The binder covered a stretch of the target where a helix near the amino terminus ran through a loop into a strand and the turn beyond it. This surface offered nonpolar side chains, exposed backbone and a few acidic groups. The target was a DUF5655 domain-containing protein from Mucilaginibacter, and the starting design was a 75-residue minibinder that met it mainly with its second and third helices.

Target sequence: MLAFDKILAEVADWEKVLVGVTPNCIVFTRRVGFLIIRPMKKWLDIKFYSAGPHPEKPVIKSKAVGNKFENHIRVDTADDIRPGLFVYIRQSYELMRRKRSNSDIVHLNEAERSGEDQSS

Starting binder sequence: EEKEVLKLIKEMLKILEKALKIKNKNEEAFAPAQYAFSKGLKKVVKITKKLPPEKRRYFIRFISRLLRKFIASLQ

Predicted complex (target, then binder):
């Protein structure tokens, strides 16, 4: 199965997802775009979002955009589409579902840090 | 079922044909076609899960090619 076909088959029927096109991109939208795919001649350029920095491979660039991070992946073949990618896409889908406030983020961080001493 | 998928694909082809005829190719002009196409595409993806994997791969590839034609129509 081609790389884009794998993504389409997995993501397109997710709840409230619509698939649209722009002159250069295929955009998977819930409330806003959570997965943006630019088909290139021999690869796909893929963007998705995260709440924090995403330094792990296969992400090649992660930049802060407002209170979120925009992550970039290059996918050449269907073999590059691994289960871990869909975890990242699912996280973007949940993040872009609704506006998150700073208090929501703080509550999550308080639960996490109550039992641990961070390096700082 | 395969018959339901073929019906959905025929509907999606009609939507694509209408979209190709839009003279002023901007987001507002395409919005109704994109919405209808996206709904058909979602149903195809869902229903093809009931088909043998080889047939599912065929139909997914087919609707992927239709999406690429949509992009080309905007360029």
């Amino acid at each position: 199965m081609l790389a884009f076909d794998k993504i389409l088959a997995e993501v397109a029927d997710w709840e409230k997802v619509l698939v649209g096109v722009t002159p250069n991109c295929i955009v998977f939208t819930r409330r806003v775009g959570f997965l943006i795919i630019r088909p290139m001649k021999k690869w796909l350029d893929i963007k998705f979002y995260s709440a924090g920095p995403h330094p792990e491979k296969p992400v090649i660039k992660s930049k802060a955009v407002g209170n979120k991070f925009e992550n970039h992946i290059r996918v050449d073949t269907a073999d590059d589409i691994r289960p871990g990618l869909f975890v990242y896409i699912r996280q973007s889908y949940e993040l872009m579902r609704r506006k998150r406030s700073n208090s929501d983020i703080v509550h999550l961080n308080e639960a996490e840090r109550s039992g641990e001493d961070q390096s700082s | 079922e395969e018959k339901e998928v073929l019906k959905l694909i025929k509907e999606m082809l009609k939507i694509l044909e209408k979209a190709l005829k839009i003279k002023n190719k901007n987001e507002e002009a395409f919005a109704p076609a994109q919405y209808a196409f996206s709904k058909g595409l979602k149903k195809v993806v869902k229903i093809t899960k009931k088909l043998p994997p080889e047939k599912r791969r065929y139909f997914i590839r087919f609707i992927s090619r239709l999406l690429r034609k949509f992009i080309a129509s905007l360029q």

None of these binders was made or assayed, and all structures and binding effects were computed. Each round applied a change to the incumbent, meaning the best design so far, and compared the two.

With I71F, in the first round, predicted binding weakened sharply. Binder Ile71, near the end of the third helix, had rested against target Val21 and Ile26, whereas the variant could not be placed on the target with confidence. Phenylalanine is also nonpolar, so its large, rigid ring was the likely difficulty.

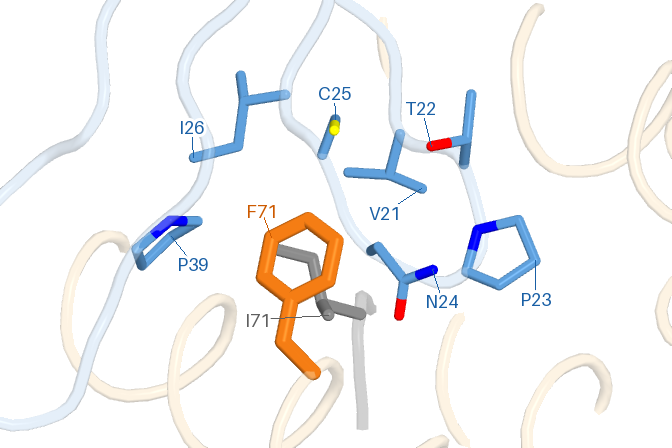
I71F is shown among target residues including Val21, Ile26 and Pro39, with the old side chain in gray, the new one in orange and the target's residues in blue. Each close-up shows one of several predicted models, with close polar atoms joined by dashes; a bond that most other predictions lack is treated as absent in the text.

Round two tried I63R, and predicted binding moved steeply downward. Binder Ile63, in the third helix, had lain against Leu8 of the target helix. No reliable arrangement of the complex emerged with arginine, plausibly because its charge would be costly to bury beside a leucine.

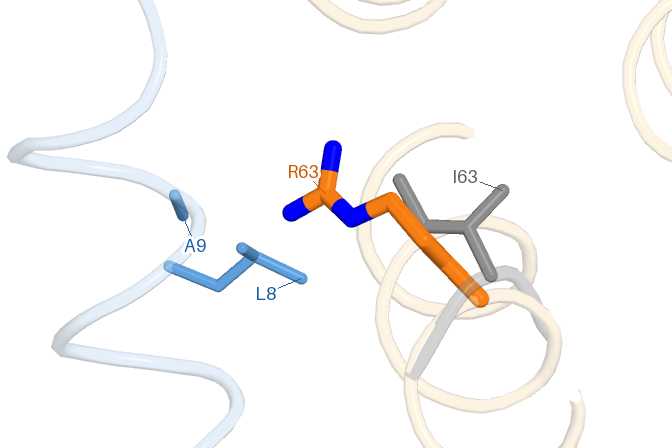
I63R is shown near target Leu8 and Ala9, with the variant overlaid on the earlier design's pose.

The L67Q variant of round three showed greatly reduced binding in the prediction. Binder Leu67, a turn farther along, had bridged Phe4 and Leu8 of the target helix and Val19 of the target strand. The variant's position on the target was uncertain. Glutamine is close to leucine in size, which suggested that a polar amide was unsuited to these oily surroundings.

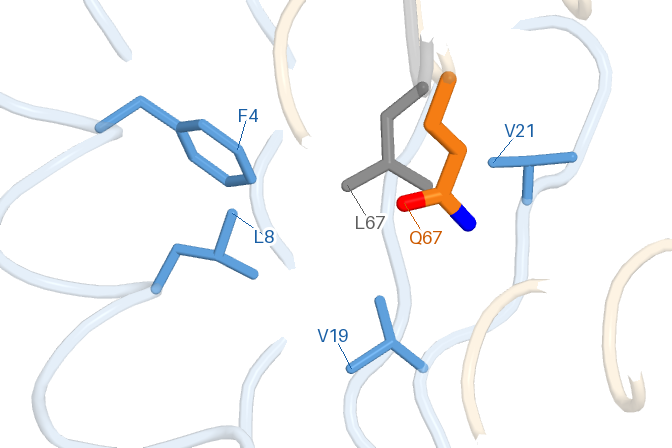
L67Q is shown with target Phe4, Leu8, Val19 and Val21, the variant superimposed on the earlier pose.

As a variant of the incumbent, L74A in round four was predicted to be a much weaker binder. Binder Leu74, at the tip of the third helix, had covered target Val21, Thr22 and Pro23, where the strand entered the turn. A methyl group could probably cover little of that surface, although the variant gave no dependable structure in which to check.

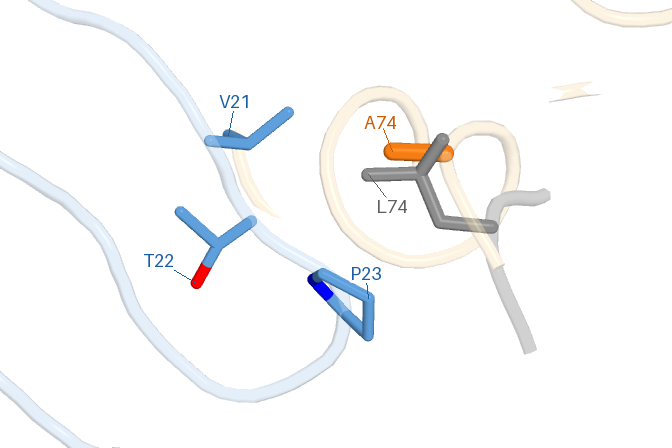
L74A is shown beside target Val21, Thr22 and Pro23, with the variant placed on the earlier pose.

In round five, L74F was a large loss for predicted binding. The ring kept the leucine's contact with target Pro23 but gave up Val21 and Thr22. Farther away, binder Arg56 lost its hydrogen bond to the backbone of target Ala9, and binder Ile63 parted from target Leu8. Bulk at the tip may therefore have shifted the seating of the whole helix.

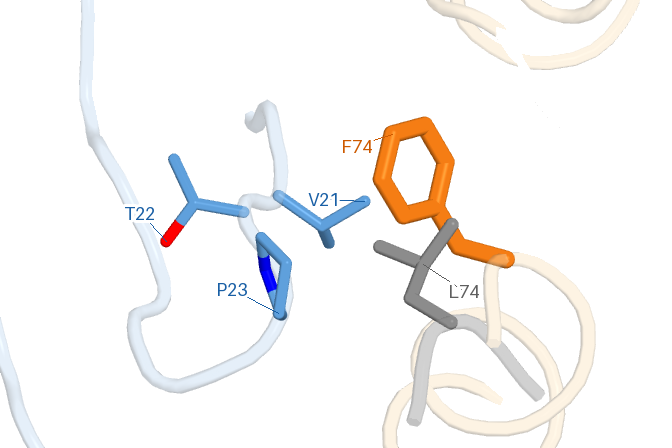
L74F is shown with target Val21, Thr22 and Pro23.

The Q34H variant, modelled with the target in round six, seemed a weaker binder. Binder Gln34, in the second helix, had lain over target Gly20 and Val21 and formed a hydrogen bond to the Val21 backbone. Histidine did the same, so the contacts did not explain the decline.

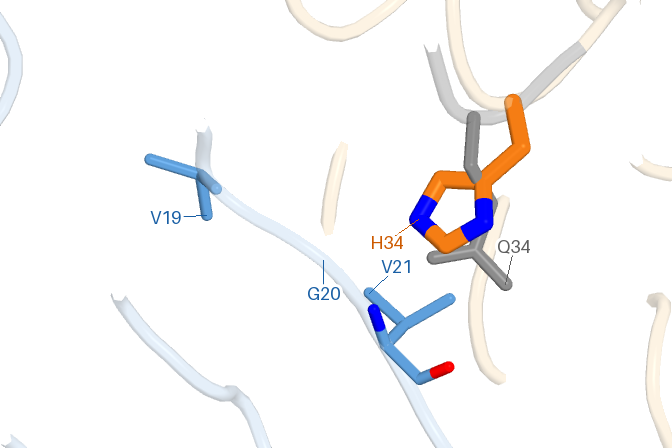
Q34H is shown alongside target Val19, Gly20 and Val21.

With R61N, in round seven, predicted binding held about steady. Binder Arg61, in the third helix, had leaned on target Asp5, and asparagine made a hydrogen bond to that same residue. One contact apparently stood in for the other, and the starting design remained the incumbent.

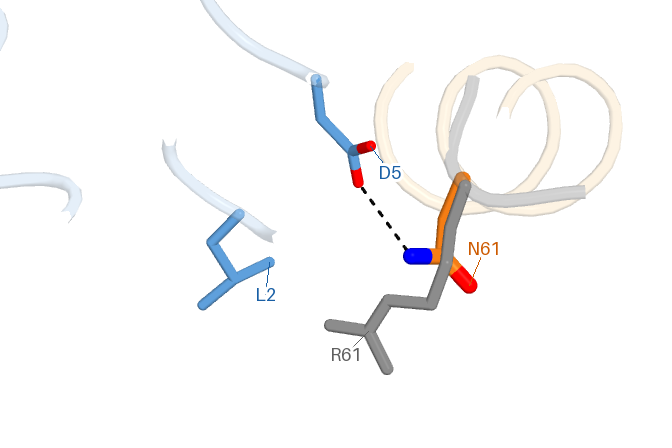
R61N is shown near target Leu2 and Asp5.

Round eight tried I71L, and predicted binding moved upward. Where the binder's isoleucine had touched target Val21 and Ile26, leucine kept Val21, left Ile26 and reached Asn24, Cys25 and Pro39. The two side chains are isomers, but leucine branches farther from the backbone. Taken with I71F, this suggested that the site responded to shape and had little room for extra bulk. The change was carried forward.

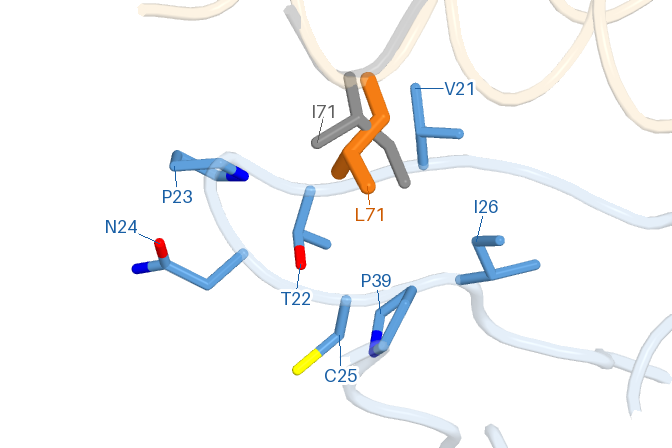
I71L is shown with target Val21 through Ile26, and Pro39.

The S64R variant of round nine showed far poorer predicted binding. Binder Ser64, in the third helix, had sat against target Phe4 and made a hydrogen bond to target Asp5. Arginine can pair with aspartate in principle, yet no trustworthy complex was obtained. The helices probably approached too closely here for so long a side chain.

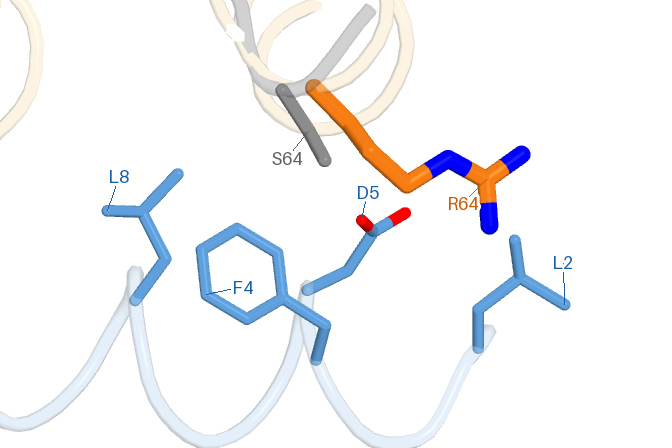
S64R is shown with target Leu2, Phe4, Asp5 and Leu8, the variant overlaid on the earlier pose.

Set against the incumbent in round ten, V45Y was a much weaker predicted binder. Binder Val45, in the second helix, had nestled against target Ala9, Ala12 and Asp13. Tyrosine kept these contacts and added a hydrogen bond to the backbone of target Leu8, but the rest of the interface rearranged. Binder Gln34 lost its hydrogen bond and packing with target Val21 and met Leu18 and Val19 instead, binder Lys42 came away from target Asp13, and binder Glu27 reached target Thr22. The ring seemed to have displaced the helix, at a cost that outweighed the new bond.

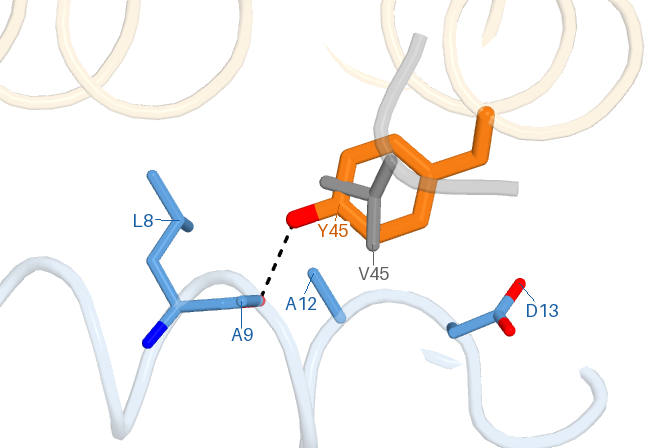
V45Y is shown with target Leu8, Ala9, Ala12 and Asp13.

In round eleven, F70L was a gain for predicted binding. At this position in the binder's third helix, both phenylalanine and leucine touched target Val21. The difference appeared next door, where binder Leu71 gained contact with target Ile26. The smaller side chain may have let its neighbor settle more fully while keeping Val21 covered. The incumbent now carried both I71L and F70L.

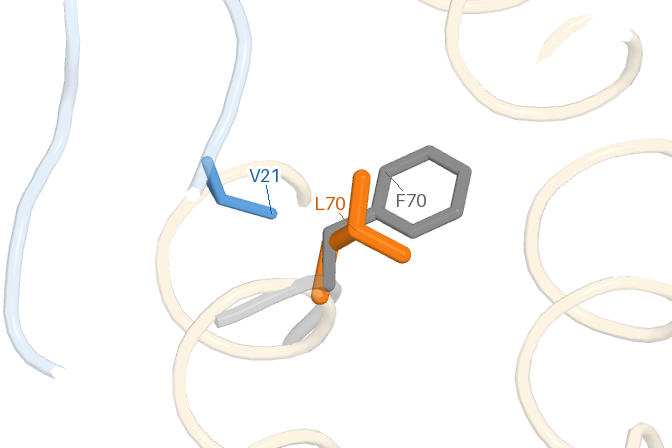
F70L is shown beside target Val21.

Modelled in the complex, the R57E variant of round twelve seemed little different as a binder. Binder Arg57, early in the third helix, had no consistent target contact in the incumbent. Glutamate touched target Met1 and formed a hydrogen bond to its backbone, while binder Leu41 gained contact with target Leu8. Chain ends are often mobile, which may explain why a bond there bought so little. The change was not kept.

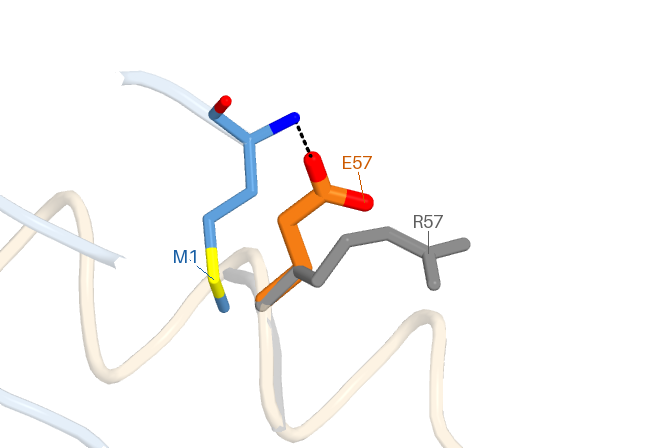
R57E is shown next to target Met1.

With V45Y, applied to the updated incumbent in round thirteen, predicted binding weakened greatly. Tyrosine again kept the valine's contacts and bonded to the backbone of target Leu8. Binder Leu20 and Phe37 reached target Val21 and Val19, respectively, and binder Gln75 bonded to the backbone of target Pro23. However, binder Gln34 lost its packing against target Val21, and binder Lys42 lost both its contact with target Asp13 and its hydrogen bond to the Val17 backbone. Gln34 and Lys42 were thus disturbed in both backgrounds, which strengthened the inference that tyrosine was too large here.

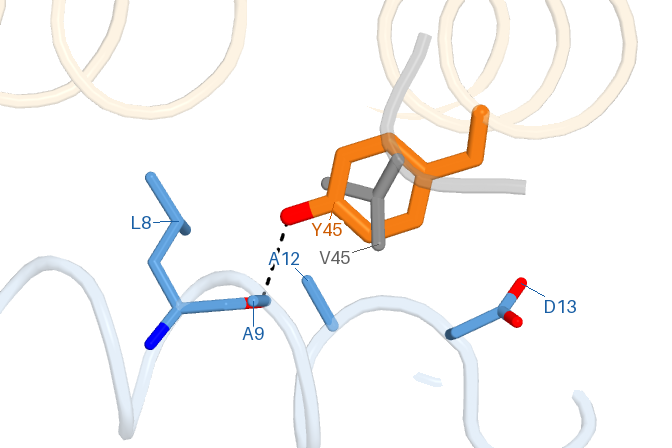
V45Y is shown among target Leu8, Ala9, Ala12 and Asp13.

Round fourteen tried L74T, and predicted binding moved in no clear direction. The binder's leucine had covered target Val21, Thr22 and Pro23, while threonine only grazed these and Asn24. Lost coverage alone was therefore an incomplete account of L74A. Threonine's branched side chain may have been just enough, or the leucines now at binder positions 70 and 71 may have made the tip less important. The incumbent kept Leu74.

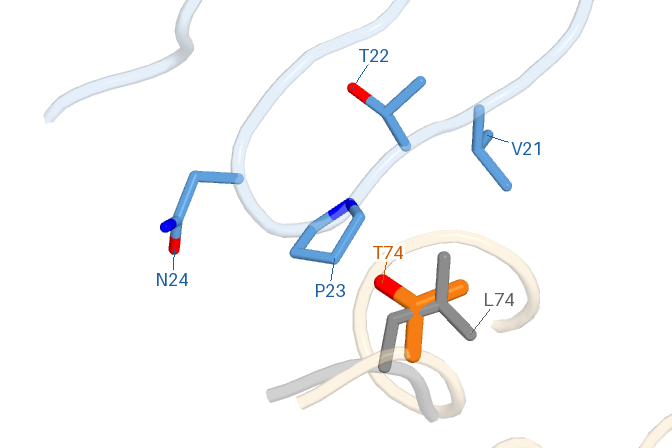
L74T is shown with target Val21, Thr22, Pro23 and Asn24.

The R61A variant of round fifteen showed essentially unchanged predicted binding. In this incumbent, binder Arg61 formed a salt bridge with target Asp5, touched target Met1 and bonded to its backbone. Alanine merely brushed Asp5. Together with R61N, this suggested that the position contributed little, perhaps because water competes well for such polar contacts. The incumbent stayed as it was.

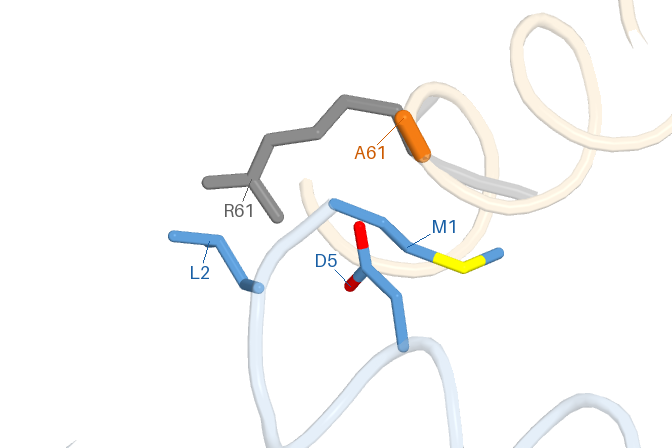
R61A is shown near target Met1, Leu2 and Asp5.

As a variant of the incumbent, L67F in round sixteen was expected to bind far more weakly. Binder Leu67 by then lay against target Phe4, Val19 and Ile26, and phenylalanine kept these while adding Gly20 and Val21. The contacts alone did not explain the loss, though the ring may have crowded the site. With L67Q, the result pointed to a need for both nonpolar character and moderate size.

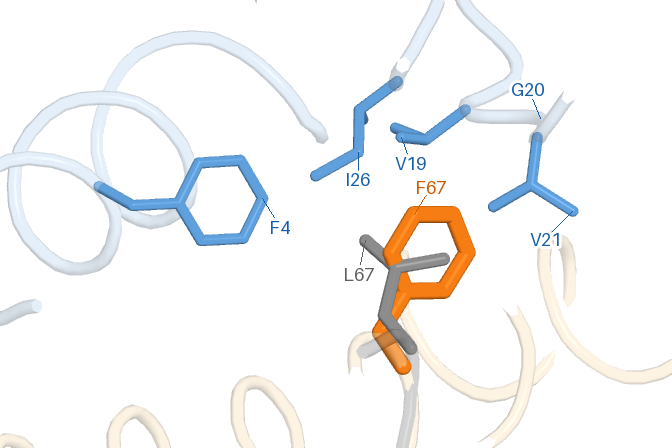
L67F is shown with target Phe4, Val19, Gly20, Val21 and Ile26.

In round seventeen, L70K was a heavy loss for predicted binding. Like the binder's leucine, lysine touched target Val21, but it brought a charge toward that nonpolar side chain. Binder Leu67 gained contact with target Leu8, while binder Val45 lost target Ala9 and Asp13, and binder Lys42 also lost Asp13. Accommodating the charge may have tilted the binder and loosened its second helix.

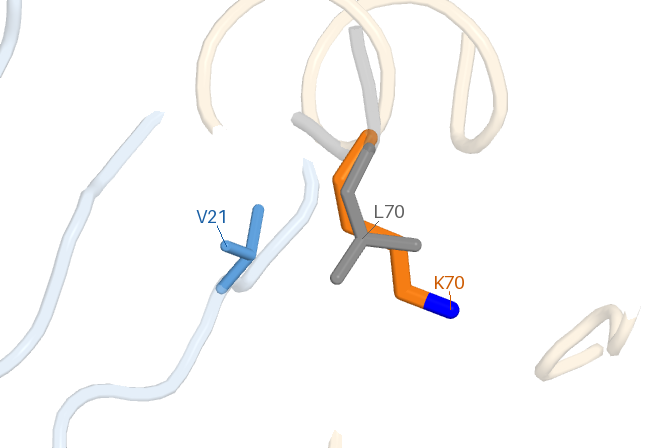
L70K is shown next to target Val21.

The S38A variant, modelled with the target in round eighteen, seemed to bind about as well as the incumbent. Binder Ser38, in the second helix, had touched target Leu18 and formed a hydrogen bond to the backbone of target Val19. Alanine kept only the Leu18 contact. The bond may have been worth little, or alanine's preference for helices may have offset its loss. The change was not adopted.

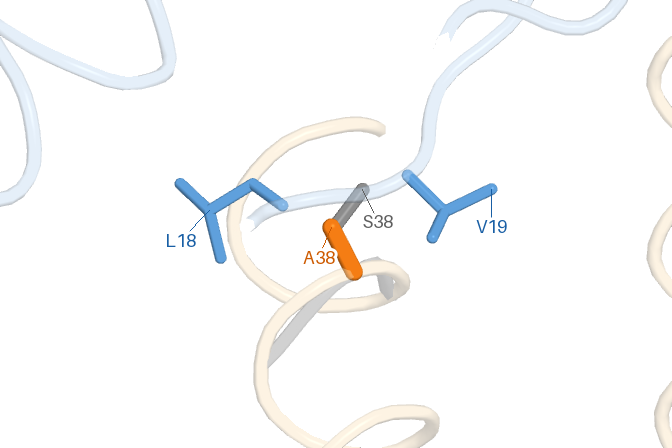
S38A is shown with target Leu18 and Val19, the old binder overlaid on the new pose.

The best design overall carried F70L and I71L, and it was predicted to bind far better than the starting design.

Final binder sequence: EEKEVLKLIKEMLKILEKALKIKNKNEEAFAPAQYAFSKGLKKVVKITKKLPPEKRRYFIRFISRLLRKLLASLQ

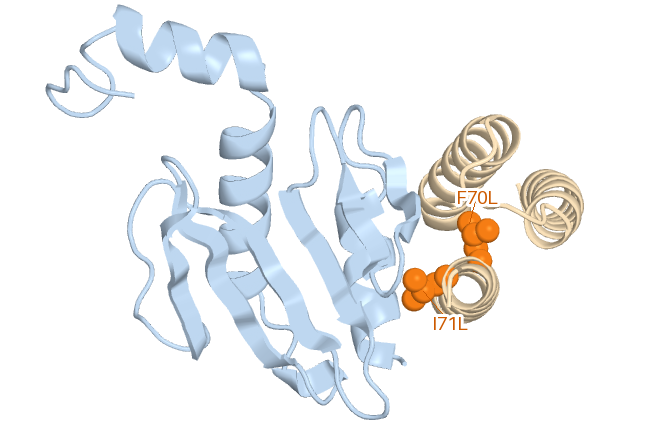
The whole final complex is shown with the target in pale blue, the binder in pale orange and the side chains changed by F70L and I71L as orange spheres.

Against this target, the predictions favored medium-sized aliphatic side chains along the binder's third helix: Ile63 against target Leu8, Leu67 between the target's helix and strand, Leu70 on target Val21, and Leu71 reaching the turn and target Pro39. Charged or polar replacements at binder positions 63, 67 and 70 fared badly, and leucine outperformed phenylalanine at 67, 70, 71 and 74. Position 74 accepted threonine in the later background, though alanine fared badly in the earlier one.

On the binder's second helix, the predictions preferred Gln34 to histidine beside the target strand, and the best design kept Lys42 bonded to the backbone of target Ala12, Trp14 and Val17, although that lysine was never varied. Binder positions 38, 57 and 61 tolerated the changes tried, even when hydrogen bonds came or went. Against the target helix, compact Val45 and Ser64 were strongly preferred to tyrosine and arginine, respectively. Overall, the predictions favored refining the shape of the nonpolar face while avoiding buried charge and added bulk, even where that bulk offered new contacts.